# Fitting a nanobody to a fimbrial protein

The starting design is a nanobody that lays its CDR3 loop along the strands of its target, a type 1 fimbrial protein from Dyella.

Target sequence: MGTHMNSEMTGPDTFTSATGFSISLNDCPAGMDSIQYQIDPVTSVVNSANSVVALDGSSTATGVGIQLLDNKGTAALPLSTPITFHGYNQNVGGNYSIPLKARYYQTGDRVGAGKANTSVTFTMAYD

Starting nanobody: QVQLVESGGGSVQAGGSLRLSCAASGSISDFNMIGWYRQAPGKQRELVAAIFALGGTNYADFVKGRFTISRDNAKNTVYLQMNSLKPEDTAVYYCKAISSRVPIGGDRPSYWGQGTQVTVSS

Modelled complex:
């Protein structure tokens, strides 16, 4: 995500429009009952109820975090807990994509513009 | 950045064995998947075997039963034990790793080694 600080954030707990991103699954085996995945923050969680994580150390923006969302952009993405991936075809396995959304989320009283980046750890489990 | 270095390639007669190694410059626990791919002259690169961080392996149909992928986290190395080699196994073998780290708004980093030649004579 880039440095799109704008007027959409008008106070704490306000946010920008959500932007899509996806996580690739490569060469998954066939024959598993399900695929589950887990998203863990690399940075601190600044708002656990809304899945807002802190920016990384390369960032220069202030008073904002990044909110992780489901594909529709309407619900907070559960962090540090398994999520079932419903797109898996156990007959063939193969390659998949998990579509998600993220947005800037105001965490402080004032927003300081700048670079605003973060990362997560993605973990997969097969049943 | 992570570097992957393959070794253990060489020439062997049909029916022989080789053990390939893929040494990572960082911790292999930082990857969701490490796999071996091969490319014969004039052919496309194809999956041979993959090992996943939380368990599980995936083998191409053409190598099932002859090759075994394994990992040694302490040495940051993934191995491919290749038994009962056939001339059609002749190829450059590449190691690929896919990071567990996802930059938000970007793609997961993946890395390729430079390859190691395997030649199987009849």
């Amino acid at each position: 995500m880039g440095t799109h600080m704008n007027s959409e954030m008008t106070g704490p707990d306000t946010f920008t429009s959500a932007t899509g991103f996806s996580i690739s699954l490569n060469d998954c085996p066939a024959g598993m009952d399900s695929i589950q995945y887990q998203i863990d923050p690399v940075t601190s969680v600044v708002n656990s109820a809304n899945s807002v994580v802190a920016l990384d150390g390369s960032s220069t923006a202030t008073g904002v975090g990044i909110q992780l969302l489901d594909n529709k952009g309407t619900a907070a993405l559960p962090l540090s807990t398994p999520i079932t991936f419903h797109g898996y075809n156990q007959n063939v396995g193969g390659n998949y994509s998990i579509p998600l959304k993220a947005r800037y989320y105001q965490t402080g009283d004032r927003v300081g513009a700048g670079k605003a980046n973060t990362s997560v750890t993605f973990t997969m489990a097969y049943d | 950045q992570v570097q992957l270095v393959e070794s253990g390639g060489g020439s062997v007669q049909a029916g022989g064995s080789l053990r390939l190694s893929c040494a990572a410059s960082g911790s292999i626990s930082d990857f969701n998947m490490i796999g071996w791919y091969r490319q014969a002259p004039g052919k496309q690169r194809e999956l041979v075997a993959a090992i996943f961080a939380l368990g599980g392996t995936n083998y191409a149909d053409f190598v099932k039963g002859r090759f075994t992928i394994s990992r040694d986290n302490a040495k940051n190395t993934v191995y491919l034990q290749m038994n009962s080699l056939k001339p059609e196994d002749t190829a450059v073998y590449y190691c690929k790793a896919i990071s567990s780290r996802v930059p938000i708004g970007g793609d997961r980093p993946s890395y390729w080694g430079q390859g190691t030649q395997v030649t199987v004579s009849s």

Numbering runs sequentially along each chain, without an antibody scheme. In CDR3, Ser100, Val102 and Ile104 form backbone hydrogen bonds with target Phe122, Val120 and Thr118, much like an added strand. CDR2 rests against target Pro29, Thr123, Ala125 and Tyr126, while framework residues Tyr37 and Leu47 meet target Asp27.

All structures and outcomes here are computed predictions, not laboratory measurements. Each mutant is made from, and compared with, the best design so far, called the incumbent.

## Mutant 1: Arg101Gly

The binder's Arg101 lies against target Val42 and Ser119. With glycine there, the design ranks far worse. Gly101 only grazes target Val120, and binder Asn32 loses its hydrogen bond to the target's Phe122 backbone. Removing the side chain probably costs packing and loosens the paired stretch of CDR3.

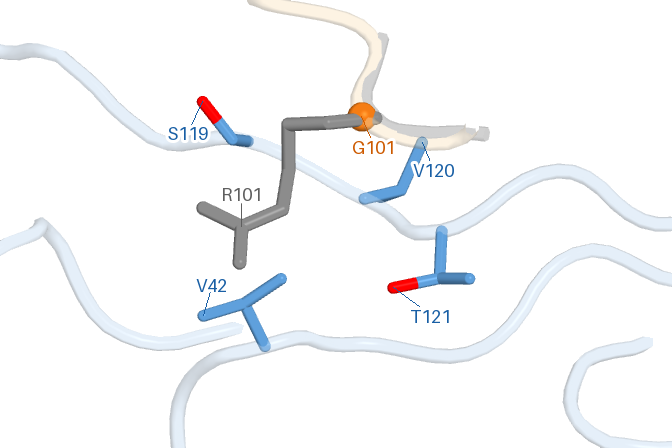
Arg101Gly, with the old side chain in gray, the new residue in orange, and target Val42, Ser119, Val120 and Thr121 in blue. Each close-up shows one of several predicted models, with close polar atoms joined by dashes; the text follows the consensus of the predictions, so the two can differ.

## Mutant 2: Asn58Val, Ser100Leu, Arg101Leu

Asn58 hydrogen-bonds to the target's Asp27 backbone and touches Pro29, Ser100 pairs with target Phe122, and Arg101 covers target Val42 and Ser119. Predicted affinity is essentially unchanged, so the incumbent stays.

Val58 trades its hydrogen bond for contact with target Tyr126, Leu100 adds packing against target Thr121 and Thr123, and Leu101 retains target Ser119. Gains and losses may cancel, and in this combination arginine is dispensable at position 101.

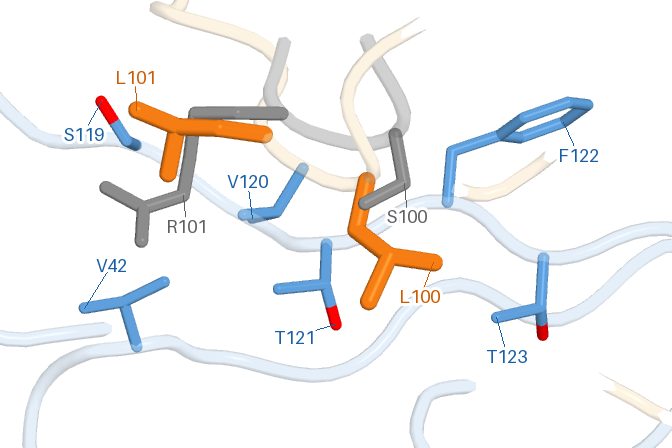
Ser100Leu and Arg101Leu beside target Val42 and Ser119 through Thr123.

## Mutant 3: Asn58His, Ile98Tyr, Val102His

Asn58 meets target Asp27 and Pro29, Ile98 touches target Asn26, and Val102 sits on target Ile23. This combination is expected to hurt.

His58 lacks the bond to Asp27, while Tyr98 still touches Asn26. His102 adds a hydrogen bond to the target's Ser22 backbone, but binder Arg108 comes away from target Ile23 and Phe122. That lost packing may matter, though no single substitution can be blamed.

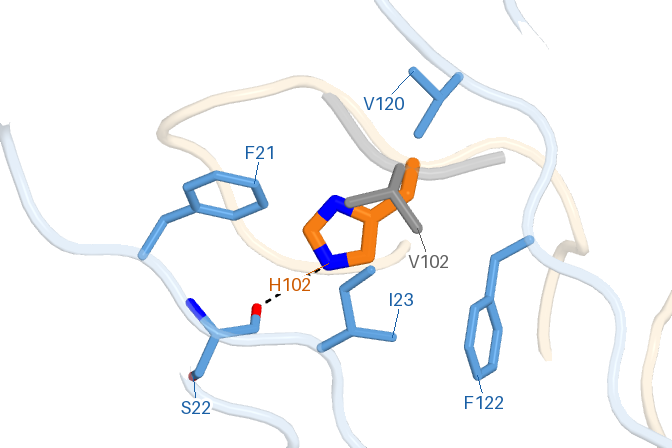
Val102His with target Phe21, Ser22, Ile23, Val120 and Phe122.

## Mutant 4: Val102Tyr

Val102, which touches target Ile23 and pairs with Val120, now changes alone. The mutant ranks worse.

Tyrosine keeps those contacts, reaches target Phe21 and bonds to the Ser22 backbone. However, binder Arg108 loses target Ile23, and binder Asn32 loses its bond to target Phe122. A rigid ring may gain its contacts by unsettling others.

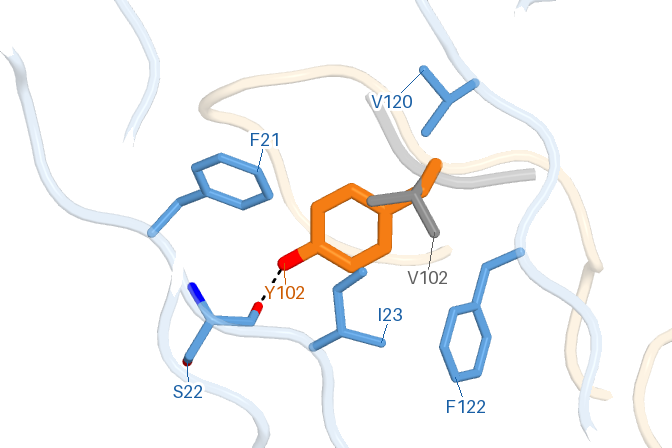
Val102Tyr among target Phe21, Ser22, Ile23, Val120 and Phe122.

## Mutant 5: Gly106Ser

Gly106 in CDR3 only brushes target Ser22. Predicted affinity increases with serine, and this mutant becomes the incumbent. Ser106 has no stable contact with the target, so its contacts do not explain the gain. Serine is less flexible than glycine and might steady the loop.

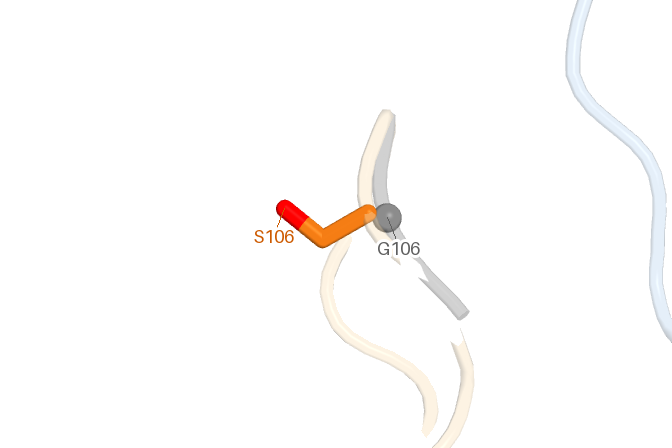
Gly106Ser, with no target residue near enough to draw.

## Mutant 6: Ala53Leu, Ser100Arg, Arg108Ile

Ala53 has no lasting target contact, and Ser100 offers only its backbone bond to target Phe122. Arg108 lies on target Ile23 and Phe122 and bonds to the Ser24 backbone. The mutant ranks better, and all three substitutions carry forward.

Arg100 keeps the backbone pairing, stretches over target Thr121 and hydrogen-bonds to Thr123. Ile108 preserves the hydrophobic contacts without the Ser24 bond, and Leu53 just reaches target Thr123. Binder Asn32 also gains a bond to the target's Met124 backbone. Fuller coverage of this strand is a plausible reason, but the credit belongs to the set.

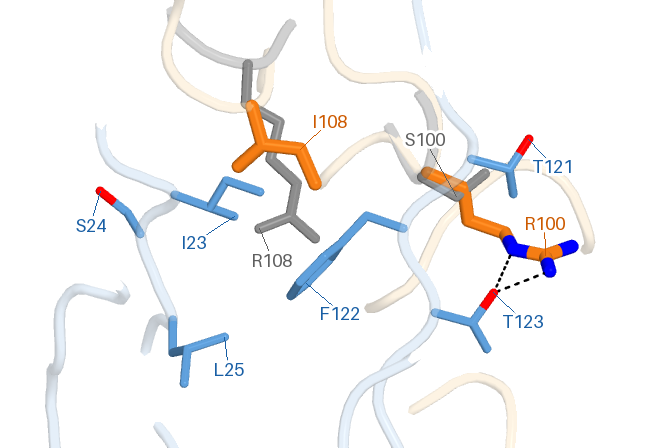
Arg108Ile and Ser100Arg near target Ile23, Ser24, Thr121, Phe122 and Thr123.

## Mutant 7: Gly105Ser

Gly105 makes glancing contact with target Phe21. Here serine decreases predicted affinity. Ser105 finds no steady partner, and binder Asp107 loses the packing it has against target Ile23 in the incumbent. Unlike its neighbor, position 105 may need a backbone shape that glycine adopts more easily.

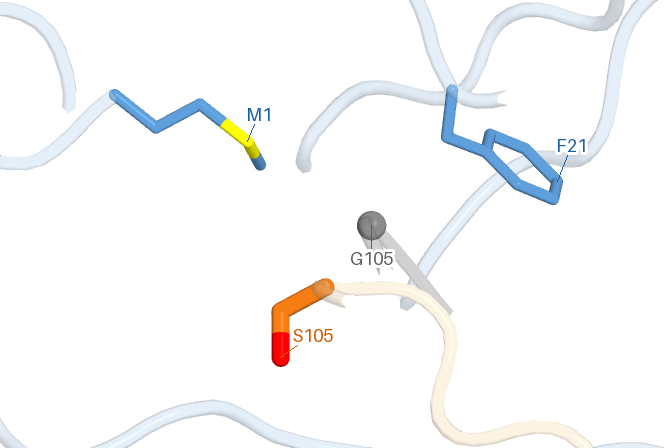
Gly105Ser near target Met1 and Phe21.

## Mutant 8: Phe52Tyr, Leu54Phe, Gly56Pro

In CDR2, Phe52 rests on target Pro29 and Tyr126, Leu54 covers target Thr123 and Ala125, and Gly56 has no regular contact. Together the substitutions are expected to help, and they join the incumbent.

Tyr52 keeps the ring's packing and adds a hydrogen bond to the target's Asp27 backbone. Phe54 covers the same residues as leucine, while Pro56 lightly touches target Met32 and Tyr126. The new hydroxyl and a stiffer loop could both contribute.

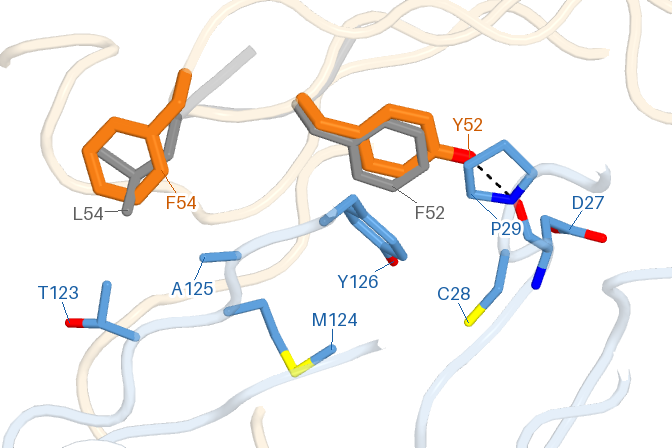
Phe52Tyr and Leu54Phe with target Asp27, Pro29, Thr123, Ala125 and Tyr126.

## Mutant 9: Asn32Met, Asn58Asp, Arg101Val

Binder Asn32 bonds to the target backbone at Phe122 and Met124, Asn58 does so at Asp27, and Arg101 lies on target Val42 and Ser119. Predicted affinity decreases sharply.

The methionine touches Phe122 and Met124 but cannot replace the amide's bonds, and Asp58 and Val101 hardly reach the target. A new salt bridge between binder Lys96 and target Asp27 does not compensate. Lost hydrogen bonds, thinner packing and an added negative charge near Asp27 are all possible causes.

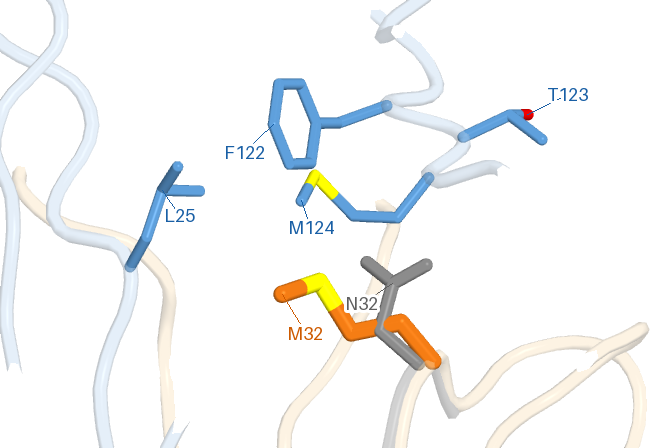
Asn32Met beside target Leu25, Phe122, Thr123 and Met124.

## Mutant 10: Thr57Ser, Arg101His, Asp107Gly

Thr57 skims target Pro29, and Arg101 contacts target Val42 and Ser119. Asp107 sits against target Ile23 and Ser24, bonding to the serine's backbone and side chain. The result ranks worse than the incumbent.

Ser57 has no stable contact, His101 only brushes target Ser119 and Val120, and Gly107 gives up the Ser24 bonds. The CDR3 losses probably outweigh a new backbone bond between binder Phe54 and target Tyr126.

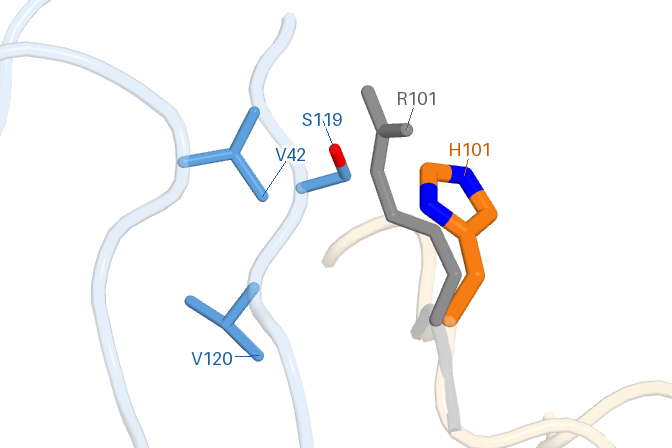
Arg101His with target Val42, Ser119 and Val120.

## Mutant 11: Asn32Arg, Ile104Phe, Ile108Tyr

Asn32 bonds to target Phe122 and Met124. Ile104 nestles among target Phe21, Leu68, Thr118 and Val120, and Ile108 covers target Ile23 and Phe122. These substitutions are expected to hurt badly.

Arg32 bonds to the target's Ser24 backbone instead, Phe104 loses Leu68 and Val120, and Tyr108 shifts to target Ser24 and Asn26. Binder Asp107 also loses its Ser24 bonds. The larger side chains seem to fit poorly where the smaller ones sit.

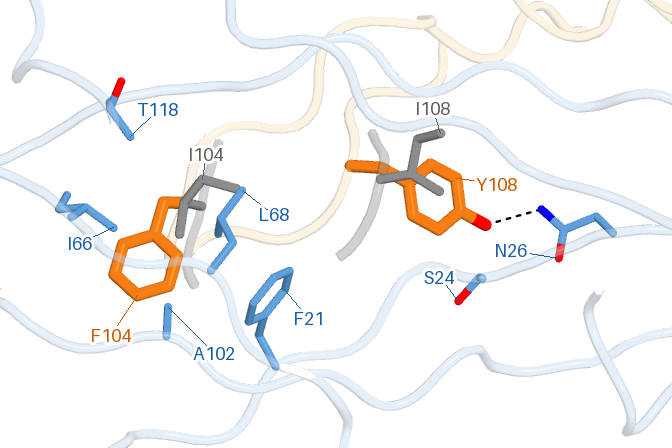
Ile104Phe and Ile108Tyr with target Phe21, Ser24, Asn26, Leu68 and Thr118.

## Mutant 12: Phe54Ile

Phe54 lies over target Thr123 and Ala125. With isoleucine the ranking is about level, and phenylalanine stays. Ile54 keeps Ala125 and gains a backbone bond with target Tyr126 but loses Thr123, while binder Asn58 loses its bond to target Asp27. The trade suggests that an aromatic ring is optional here.

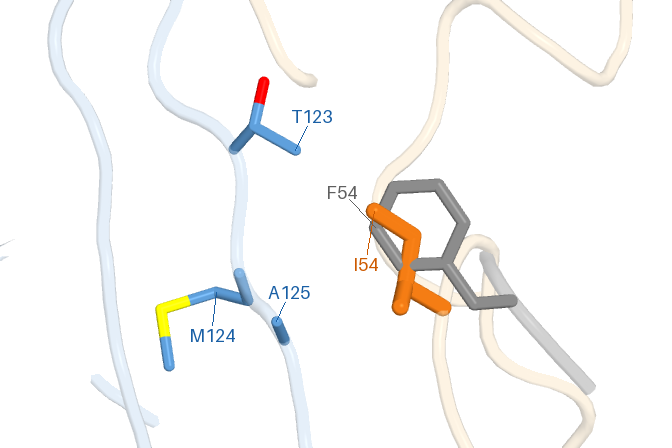
Phe54Ile beside target Thr123, Met124 and Ala125.

## Mutant 13: Tyr52Ile, Leu53Phe, Asp107Ser

Tyr52 bonds to target Asp27 and touches Pro29 and Tyr126, Leu53 grazes target Thr123, and Asp107 holds target Ile23 and Ser24. This mutant ranks far worse.

Ile52 keeps the packing without the hydrogen bond, Phe53 makes no lasting contact, and Ser107 merely skims target Ser22. Losing polar anchors in both CDR2 and CDR3 is the likely cost, though their shares are unknown.

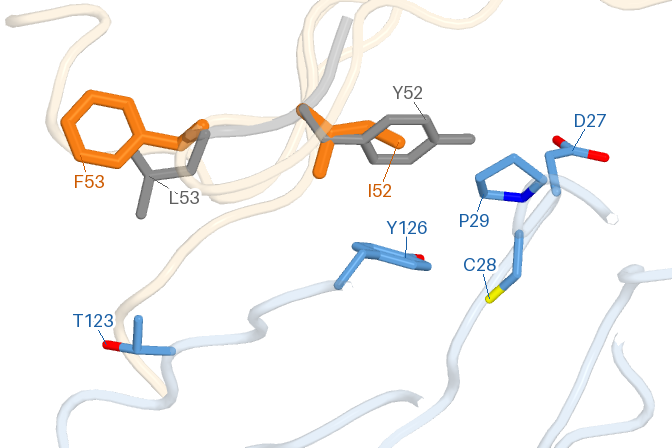
Tyr52Ile and Leu53Phe near target Asp27, Pro29, Thr123 and Tyr126.

## Mutant 14: Val102Met

In the incumbent, Val102 touches target Ile23 and Phe122 and pairs with Val120. Predicted affinity hardly moves, so valine remains. Met102 reproduces those contacts, while binder Ile104 exchanges target Leu68 for Ile66. A flexible nonpolar chain appears to fit here more easily than tyrosine's ring.

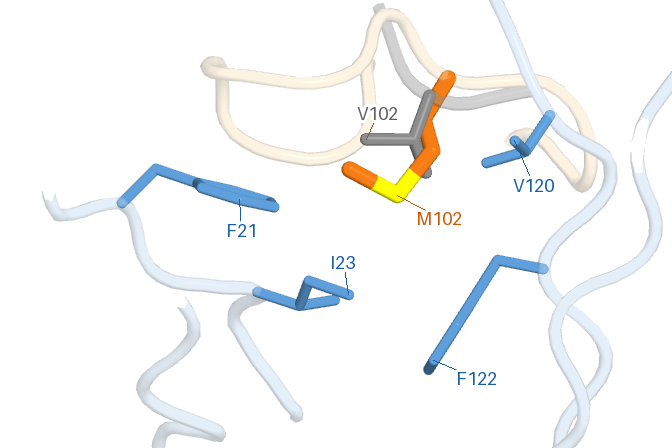
Val102Met with target Phe21, Ile23, Val120 and Phe122.

## Mutant 15: Pro56Ala, Val102Arg, Asp107Gly

Pro56 brushes target Met32 and Tyr126, Val102 engages target Ile23, Val120 and Phe122, and Asp107 bonds to target Ser24. A large decrease in predicted affinity follows.

Ala56 still grazes Met32. Arg102 reaches the Ser24 backbone but loses Ile23 and the pairing with Val120, and Gly107 has no steady contact. A charge at a hydrophobic site, combined with the missing aspartate, may pull CDR3 out of alignment.

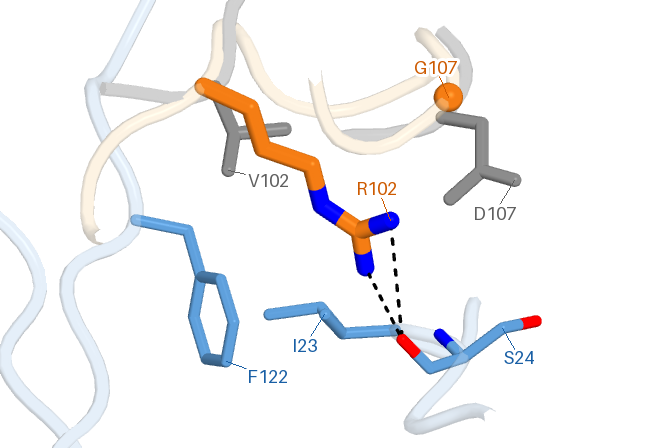
Val102Arg and Asp107Gly near target Ile23, Ser24 and Phe122, with the old binder overlaid on the new pose.

## What this target wants

The best design is mutant 8, which carries Phe52Tyr, Ala53Leu, Leu54Phe, Gly56Pro, Ser100Arg, Gly106Ser and Arg108Ile. It ranks far better than the start, and its interface is predicted with confidence.

Final nanobody: QVQLVESGGGSVQAGGSLRLSCAASGSISDFNMIGWYRQAPGKQRELVAAIYLFGPTNYADFVKGRFTISRDNAKNTVYLQMNSLKPEDTAVYYCKAISRRVPIGSDIPSYWGQGTQVTVSS

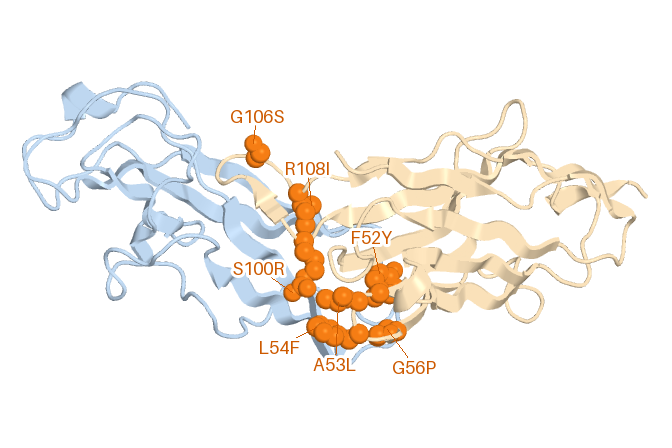
The final complex, with the target in pale blue, the binder in pale orange and the substituted side chains as orange spheres.

The predictions favor a CDR3 whose backbone pairs with target Thr118, Val120 and Phe122. Its side chains should be nonpolar where they face the hydrophobic surface around target Phe21, Ile23 and Phe122: valine or methionine at 102, and isoleucine at 104 and 108. Long side chains suit binder positions 100 and 101, while the loop does best with Gly105 and Ser106.

Around this core, the favored binder offers hydrogen bonds from Asn32 to target Phe122 and Met124, from Tyr37, Tyr52 and Asn58 to target Asp27, and from Asp107 to target Ser24. Binder position 54 accepts phenylalanine or isoleucine.

Single substitutions argue against glycine at 101, tyrosine at 102 and serine at 105. With less certainty, because the changes come in groups, the predictions also disfavor aromatic rings at 104 and 108, arginine at 102, and giving up the hydrogen bonds of Asn32, Tyr52 or Asp107.